# Fitting a minibinder to a kinase surface, edit by edit

How do you cover a greasy patch of protein when there are charges all around it? That is the chemical problem here. Our target is a serine-threonine/tyrosine-protein kinase catalytic domain-containing protein from Oryzeae, the rice tribe, possibly just one domain of it. The site combines largely nonpolar helical surface with loops bearing acids and arginines, and a polar group stripped of its water generally needs a new partner.

Here is the target: MKGHLTAKADVFAFGVVTLETVAGRLNTDNSLEESKIYLLEWVWSLYEKKQVLGIVDPRLKAFNPKEAMRVIHVALLCTQGSPHQ

And here is our starting minibinder, 93 residues long: MSLKQVEIAVKKFLSLAKKMSPSERDKAGKIFAKLLFKMSLVDRVTFALLFRKLGKVDEELHSKAIMNLQYGDPNDVDEEVNKAVEDILKDVQ

The two are predicted to dock like this:
Amino acid sequence: MKGHLTAKADVFAFGVVTLETVAGRLNTDNSLEESKIYLLEWVWSLYEKKQVLGIVDPRLKAFNPKEAMRVIHVALLCTQGSPHQ
Amino acid sequence: MSLKQVEIAVKKFLSLAKKMSPSERDKAGKIFAKLLFKMSLVDRVTFALLFRKLGKVDEELHSKAIMNLQYGDPNDVDEEVNKAVEDILKDVQ
């Protein structure tokens, strides 16, 4: 719908771009196993299991776990439109 | 890298991409991906988000970069791509 708010769409896209960049994969990739096809579903499933750092791009040799968690958490909030979704 | 260094790199990449024809978008995507590959987690996220903000929301180019990061040949020795990446990163001070 043409009438959706540009600012809200930018916030959602901001979250998606962040997660794609962290994980090094596209938001949707049908070549992956079923549990990973949709990035947001995959990330949320791991977040609920306290395993979300498993999404980090395997080509990264090292990363700060606290920074990664903060980046991922903010991105998830952006894609939900509320702090707790 | 500092936030300022990442911002400079983004602006240099945008300046380069602006000069590219529509037929050169795949090459721009490869340059983008190699820049991300050379960056830490926080730096690549900052770069991608600043690119989106300053580049007028170019989702196609971002997607091309992620595709190259995920499925591209990491041993690709395209001299134009490598030189562009070197030029962009050498000036971030």

Every structure and outcome you will meet is computed, with nothing measured at the bench. The binder engages the site mainly through its third and fourth helices. Each variant is built on the current lead and compared with it, beginning with this starting design.

## S to D at position 63, L to P at position 69

We begin in helix 4, where binder S63 grazes target L26 and binder L69 makes a backbone hydrogen bond to target R59. On this prediction, the two edits would make binding far weaker.

D63 rests against target L26 but brings its negative charge near target E20. P69 loses the hydrogen bond, and binder R44 loses its salt bridge to target D57. Repulsion and proline's constrained backbone are both plausible culprits.

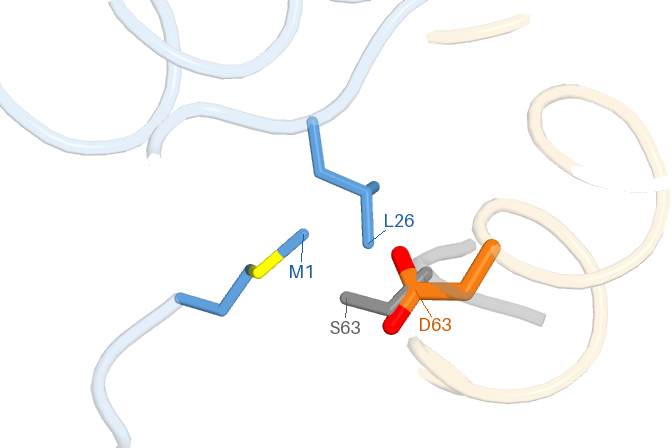
S to D at position 63 near target M1 and L26, with the old side chain gray, the new one orange and target residues blue, as in all the close-ups. Here and below, any dashes link polar atoms that lie close in one sampled model; the discussion ignores those that don't recur across predictions.

## L to D at position 49

Binder L49, in helix 3, lies against target F14 and V17. We examine binding for the aspartate variant, and the predicted result is a loss relative to the current lead.

D49 reaches only F14, and binder V45 slips off target T21 and V71. A carboxylate probably pays too much to shed water on this nonpolar patch.

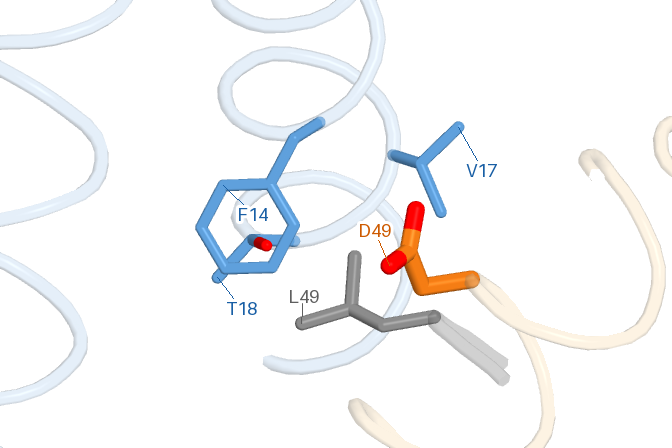
L to D at position 49, with target F14, V17 and T18.

## R to W at position 44

Binder R44, also in helix 3, leans on target T21 and L60 and forms a salt bridge with target D57. In the tryptophan variant, the modelled bond with the target is much weaker than in the current lead.

No reliable pose emerges, so we cannot read new contacts. Tryptophan offers plenty of surface, but presumably misses the charge that pairs with D57.

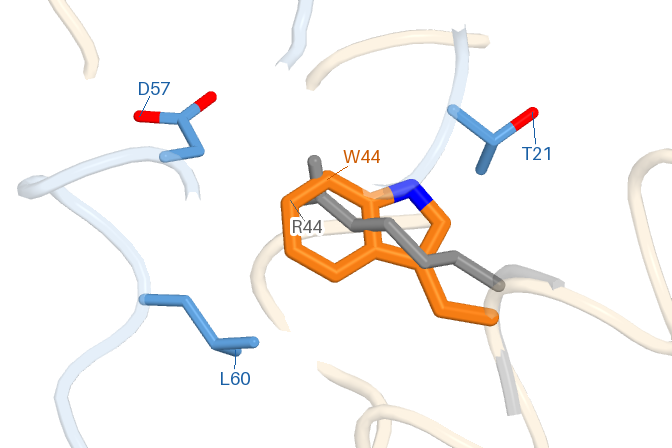
R to W at position 44, with target T21, D57 and L60.

## L to I at position 49

Back to the leucine against target F14 and V17. Once isoleucine is in the sequence, affinity is expected to be about unchanged, and we keep the current lead.

I49 only brushes target T18, while binder H62 gains a hydrogen bond to target T21. Leucine's particular contacts seem dispensable when a similar aliphatic group takes its place.

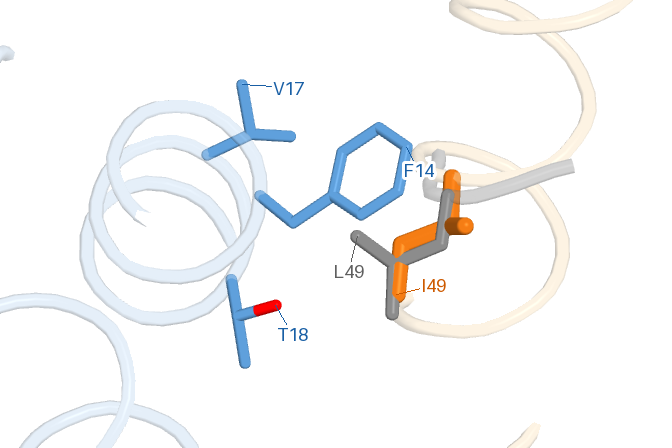
L to I at position 49, with target F14, V17 and T18.

## L to F at position 49

Now an aromatic ring replaces the same leucine beside target F14 and V17. When we assess it, the binder is predicted to underperform the current lead.

F49 touches F14, but binder V45 and A48 lose target T21, and binder L41 loses target F63. The bulkier ring may be propping helix 3 away from the surface.

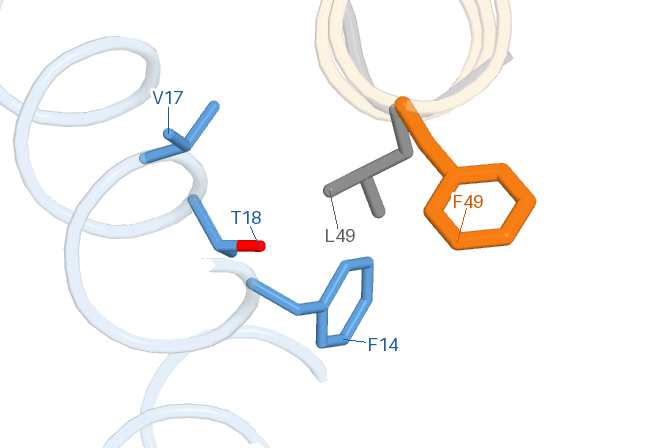
L to F at position 49, with target F14, V17 and T18.

## R to E at position 44

Here we reverse the charge of the arginine that touches target T21 and L60 and pairs with target D57. The computed call: binding is sharply down.

The complex has no dependable arrangement. An acid facing D57 would turn attraction into repulsion, which is the likely explanation.

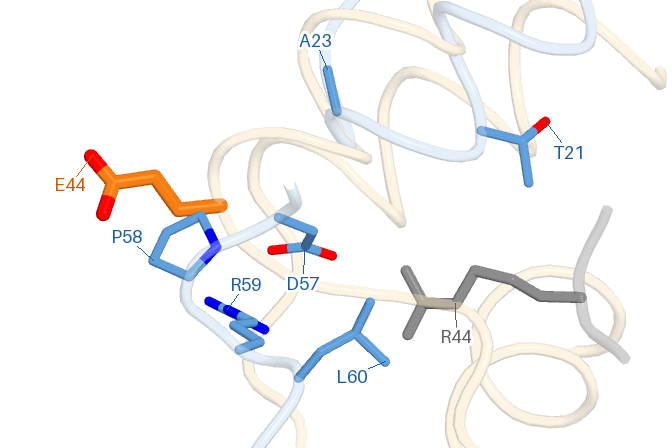
R to E at position 44, laid onto the earlier pose, with target T21, D57, R59 and L60 among the residues drawn.

## R to D at position 44, V to L at position 57

Binder R44, the partner of target D57, changes along with binder V57, a loop residue without steady target contact. On this prediction, the pair would make binding far weaker.

Again the binder cannot be placed with confidence. The loop edit is not tested alone, but every replacement of R44 removes the positive charge and fares badly, which points toward the salt bridge.

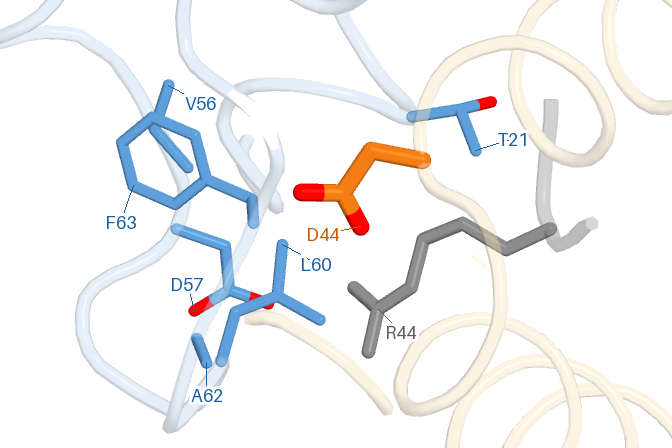
R to D at position 44, laid onto the earlier pose, with target T21, D57, L60 and F63 among the residues drawn.

## E to M at position 59, L to A at position 69

In helix 4, binder E59 has no lasting target contact, and binder L69 has its backbone hydrogen bond to target R59. Looking at predicted binding, we find a large loss relative to the current lead.

M59 just reaches target V17, and A69 keeps the hydrogen bond. The contacts do not explain the drop.

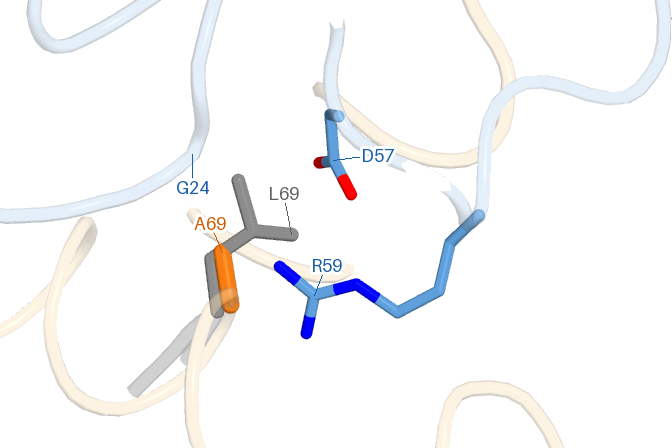
L to A at position 69, with target G24, D57 and R59.

## F to V at position 37, Q to Y at position 70

Binder F37, in helix 2, skims target R59. Binder Q70, in helix 4, sits against target R25 and hydrogen-bonds to target D29. In this variant, the predicted bond with the target is much weaker than in the current lead.

V37 falls out of contact. Y70 spreads over target G24, R25 and R59, exchanging the D29 bond for a backbone bond to R59. This variant cannot tell us which edit is responsible.

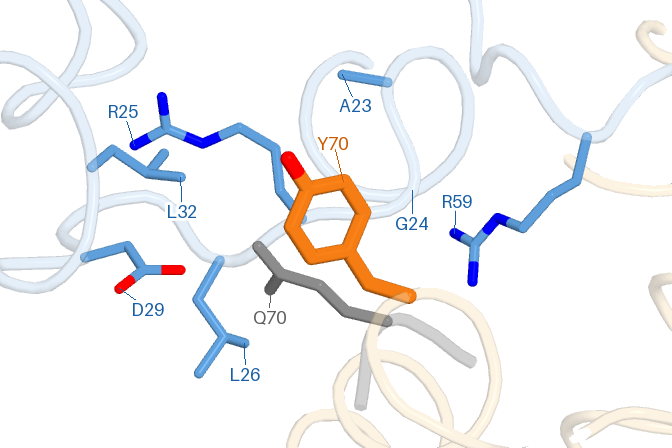
Q to Y at position 70, with target residues including G24, R25, D29 and R59.

## K to R at position 12, A to S at position 48

Binder K12, in helix 1, makes no steady target contact, while binder A48, in helix 3, rests on target T21. Once both edits are in, affinity is expected to be higher, and we carry both forward.

R12 stays out of contact. S48 still rests on T21 and now hydrogen-bonds to it, as does binder H62. A small hydroxyl meeting a threonine is an attractive explanation, although we never see the serine edit alone.

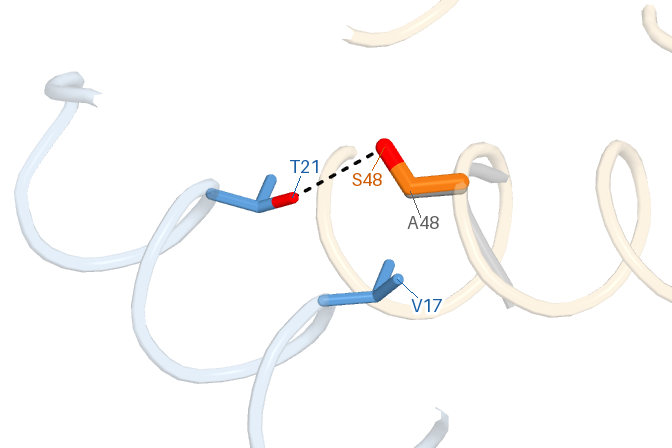
A to S at position 48, with target V17 and T21.

## Q to S at position 70

We shorten the glutamine that touches target R25 and hydrogen-bonds to target D29. On assessment, this binder underperforms the current lead in the prediction.

S70 keeps R25 but loses the D29 bond. Serine is probably too short to offer this loop much in exchange.

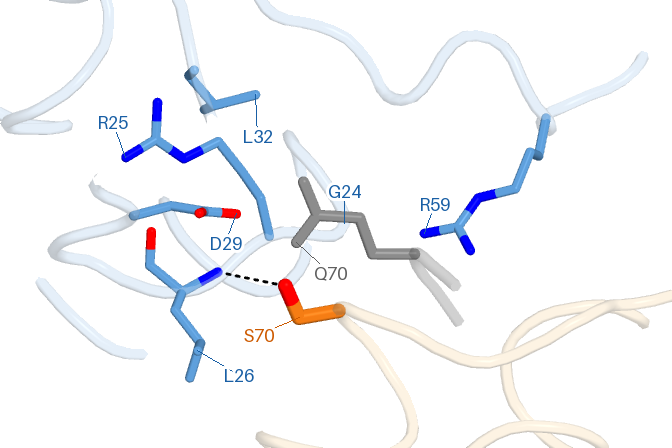
Q to S at position 70, with target residues including R25 and D29.

## V to I at position 45

Binder V45, in helix 3, nestles among target T18, T21 and V71. Here is the call for isoleucine: predicted binding is down.

I45 trades T21 for target V22, and binder S48 loses its packing against T21. The space seems snug enough that one extra carbon disturbs the neighbors.

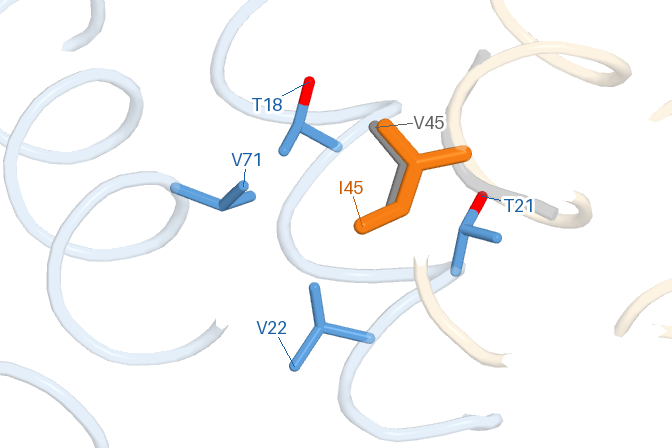
V to I at position 45, with target T18, T21, V22 and V71.

## L to D at position 41

Binder L41, in helix 3, sits among target V22, L60, F63 and A68. On this prediction, aspartate would make binding far weaker.

No trustworthy pose remains. Those target side chains are all nonpolar, so we can infer that a buried charge would find nothing to replace its water.

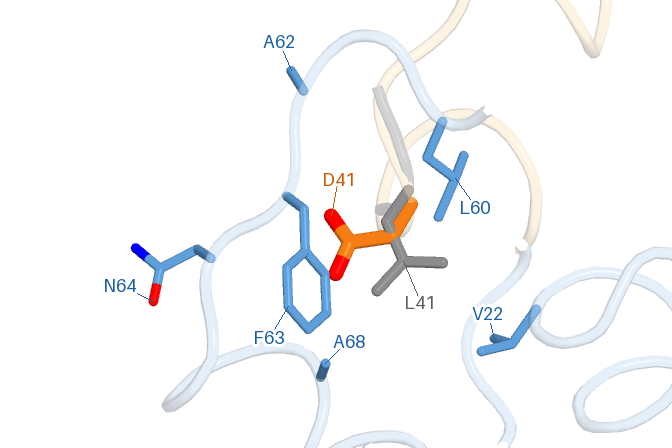
L to D at position 41, with target residues including V22, L60, F63 and A68.

## S to D at position 48, L to I at position 49

Binder S48 hydrogen-bonds to target T21, and binder L49 covers target F14 and V17. We examine binding with both changed, and the computed result is a large loss relative to the current lead.

The binder adopts a different pose, with neither new residue in steady contact. Isoleucine alone was neutral in the starting design, so suspicion falls on aspartate, a charged and larger group in close quarters.

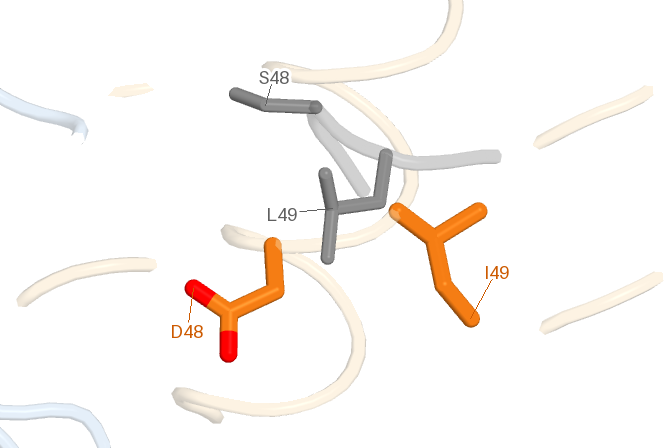
S to D at position 48 and L to I at position 49, with the old binder laid onto the new pose and no target residue near enough to draw.

## Q to Y at position 70

This time tyrosine comes alone, replacing the glutamine beside target R25 and D29. The modelled bond with the target is much weaker than in the current lead.

Y70 contacts target G24, R25 and L32 and makes a backbone hydrogen bond to target R59, but loses D29. So tyrosine is enough to cause a large drop, perhaps because a rigid ring suits this charged loop poorly.

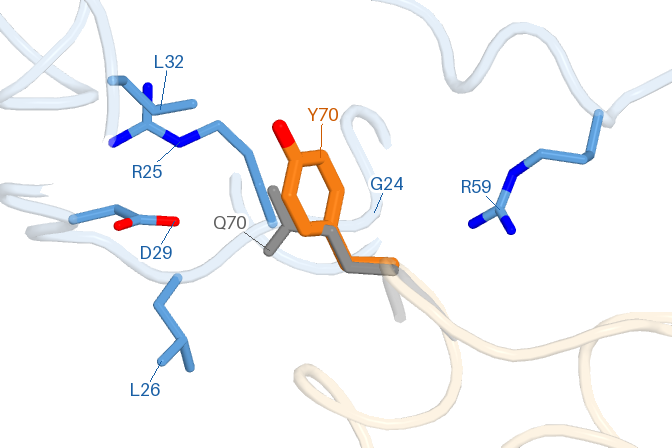
Q to Y at position 70, with target residues including G24, R25, L32 and R59.

## M to L at position 67

Binder M67, in helix 4, lies against target L26. Once leucine is in the sequence, predicted affinity is essentially unchanged, and methionine stays.

L67 makes the same contact. Either medium-sized nonpolar side chain appears to serve.

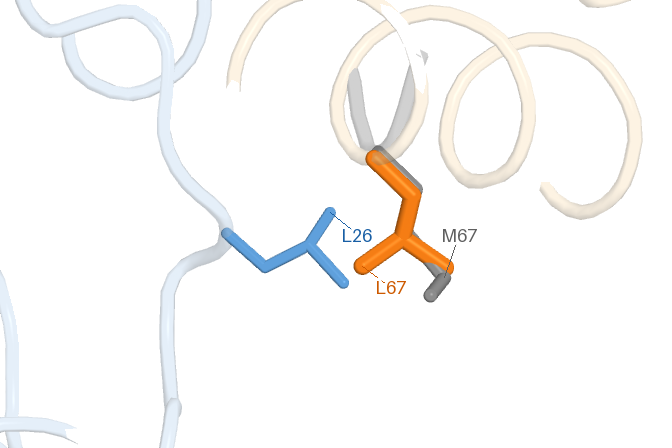
M to L at position 67, with target L26.

## R to Q at position 52, Y to H at position 71

Binder R52, in helix 3, paired with target D10 at the start but now leans on target F14. Binder Y71, in helix 4, hydrogen-bonds to target D29 and S31. Assessed with both edits, the binder is predicted to underperform the current lead.

Q52 shifts to target V17, and H71 loses steady contact. Histidine may lack the reach of tyrosine's hydroxyl, though either edit could contribute.

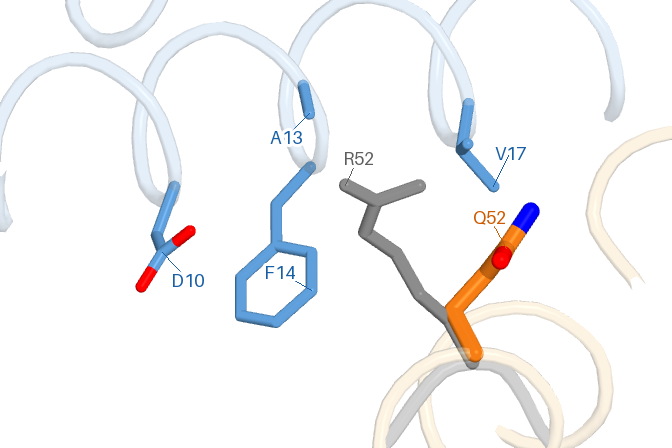
R to Q at position 52, with target D10, A13, F14 and V17.

## Q to R at position 70

We return to the glutamine that lies along target R25 and bonds to target D29. The computed call for arginine: binding is up, and this becomes the current lead.

R70 settles against target G24 with a backbone hydrogen bond to target R59, so the D29 bond is evidently replaceable. Tyrosine made these new contacts too, so they cannot be the whole story. Arginine's flexibility, or its charge in the vicinity of D29, may help, although no salt bridge appears.

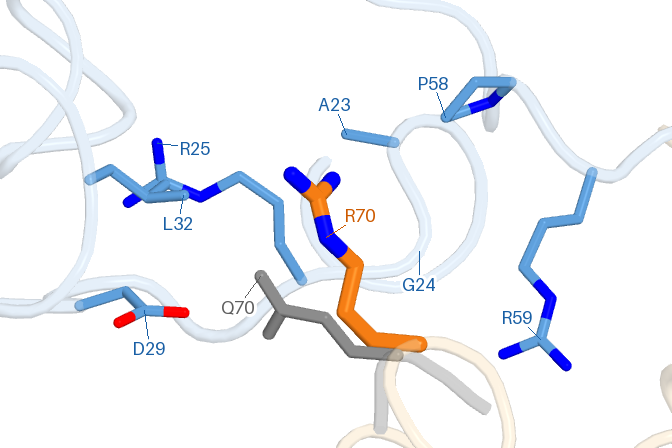
Q to R at position 70, with target residues including G24, R25, D29 and R59.

## H to W at position 62

Binder H62, in helix 4, touches target V17 and hydrogen-bonds to target T21. On this prediction, tryptophan would make binding stronger, and we keep it.

W62 lies across target V17 and E20 and hydrogen-bonds to E20. Indole plausibly suits this boundary, offering a broad face to the valine and an NH to the acid.

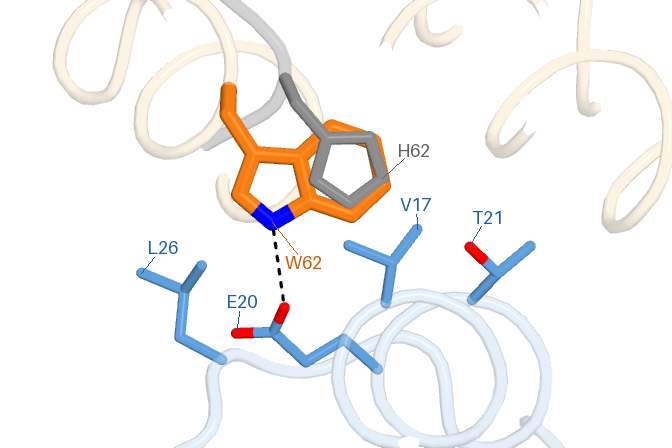
H to W at position 62, with target V17, E20, T21 and L26.

## What this target wants

The best design carries K to R at position 12, A to S at position 48, H to W at position 62 and Q to R at position 70. Its modelled interface is confident, and it is predicted to bind far better than the start.

Here is its sequence: MSLKQVEIAVKRFLSLAKKMSPSERDKAGKIFAKLLFKMSLVDRVTFSLLFRKLGKVDEELWSKAIMNLRYGDPNDVDEEVNKAVEDILKDVQ

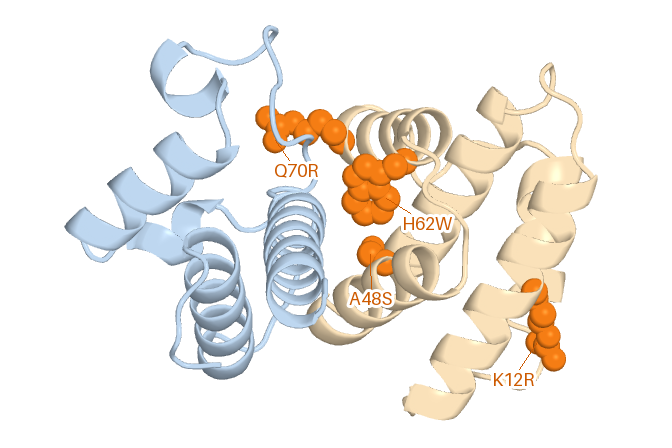
The final complex, with the target pale blue, the binder pale orange and the side chains that differ from the start as orange spheres.

On binder helix 3, the predictions favor leucine at 41 in the nonpolar pocket around target F63, and arginine at 44 opposite target D57. They favor small residues over target T21, with valine at 45 and probably serine at 48, and a medium aliphatic side chain at 49.

On binder helix 4, they favor tryptophan at 62 across target V17 and E20, methionine or leucine at 67 against target L26, and arginine at 70 beside target G24. Tyrosine at 71, bonding to target D29 and S31, seems worth keeping, as does leucine at 69, though neither position was changed alone.

They argue against acids at binder positions 41, 44 and 49, and probably 48. They also disfavor tryptophan at 44, extra bulk at 45 or 49, and serine or tyrosine at 70. The pattern they favor is a closely fitted nonpolar center, with polar groups placed where the target offers a partner.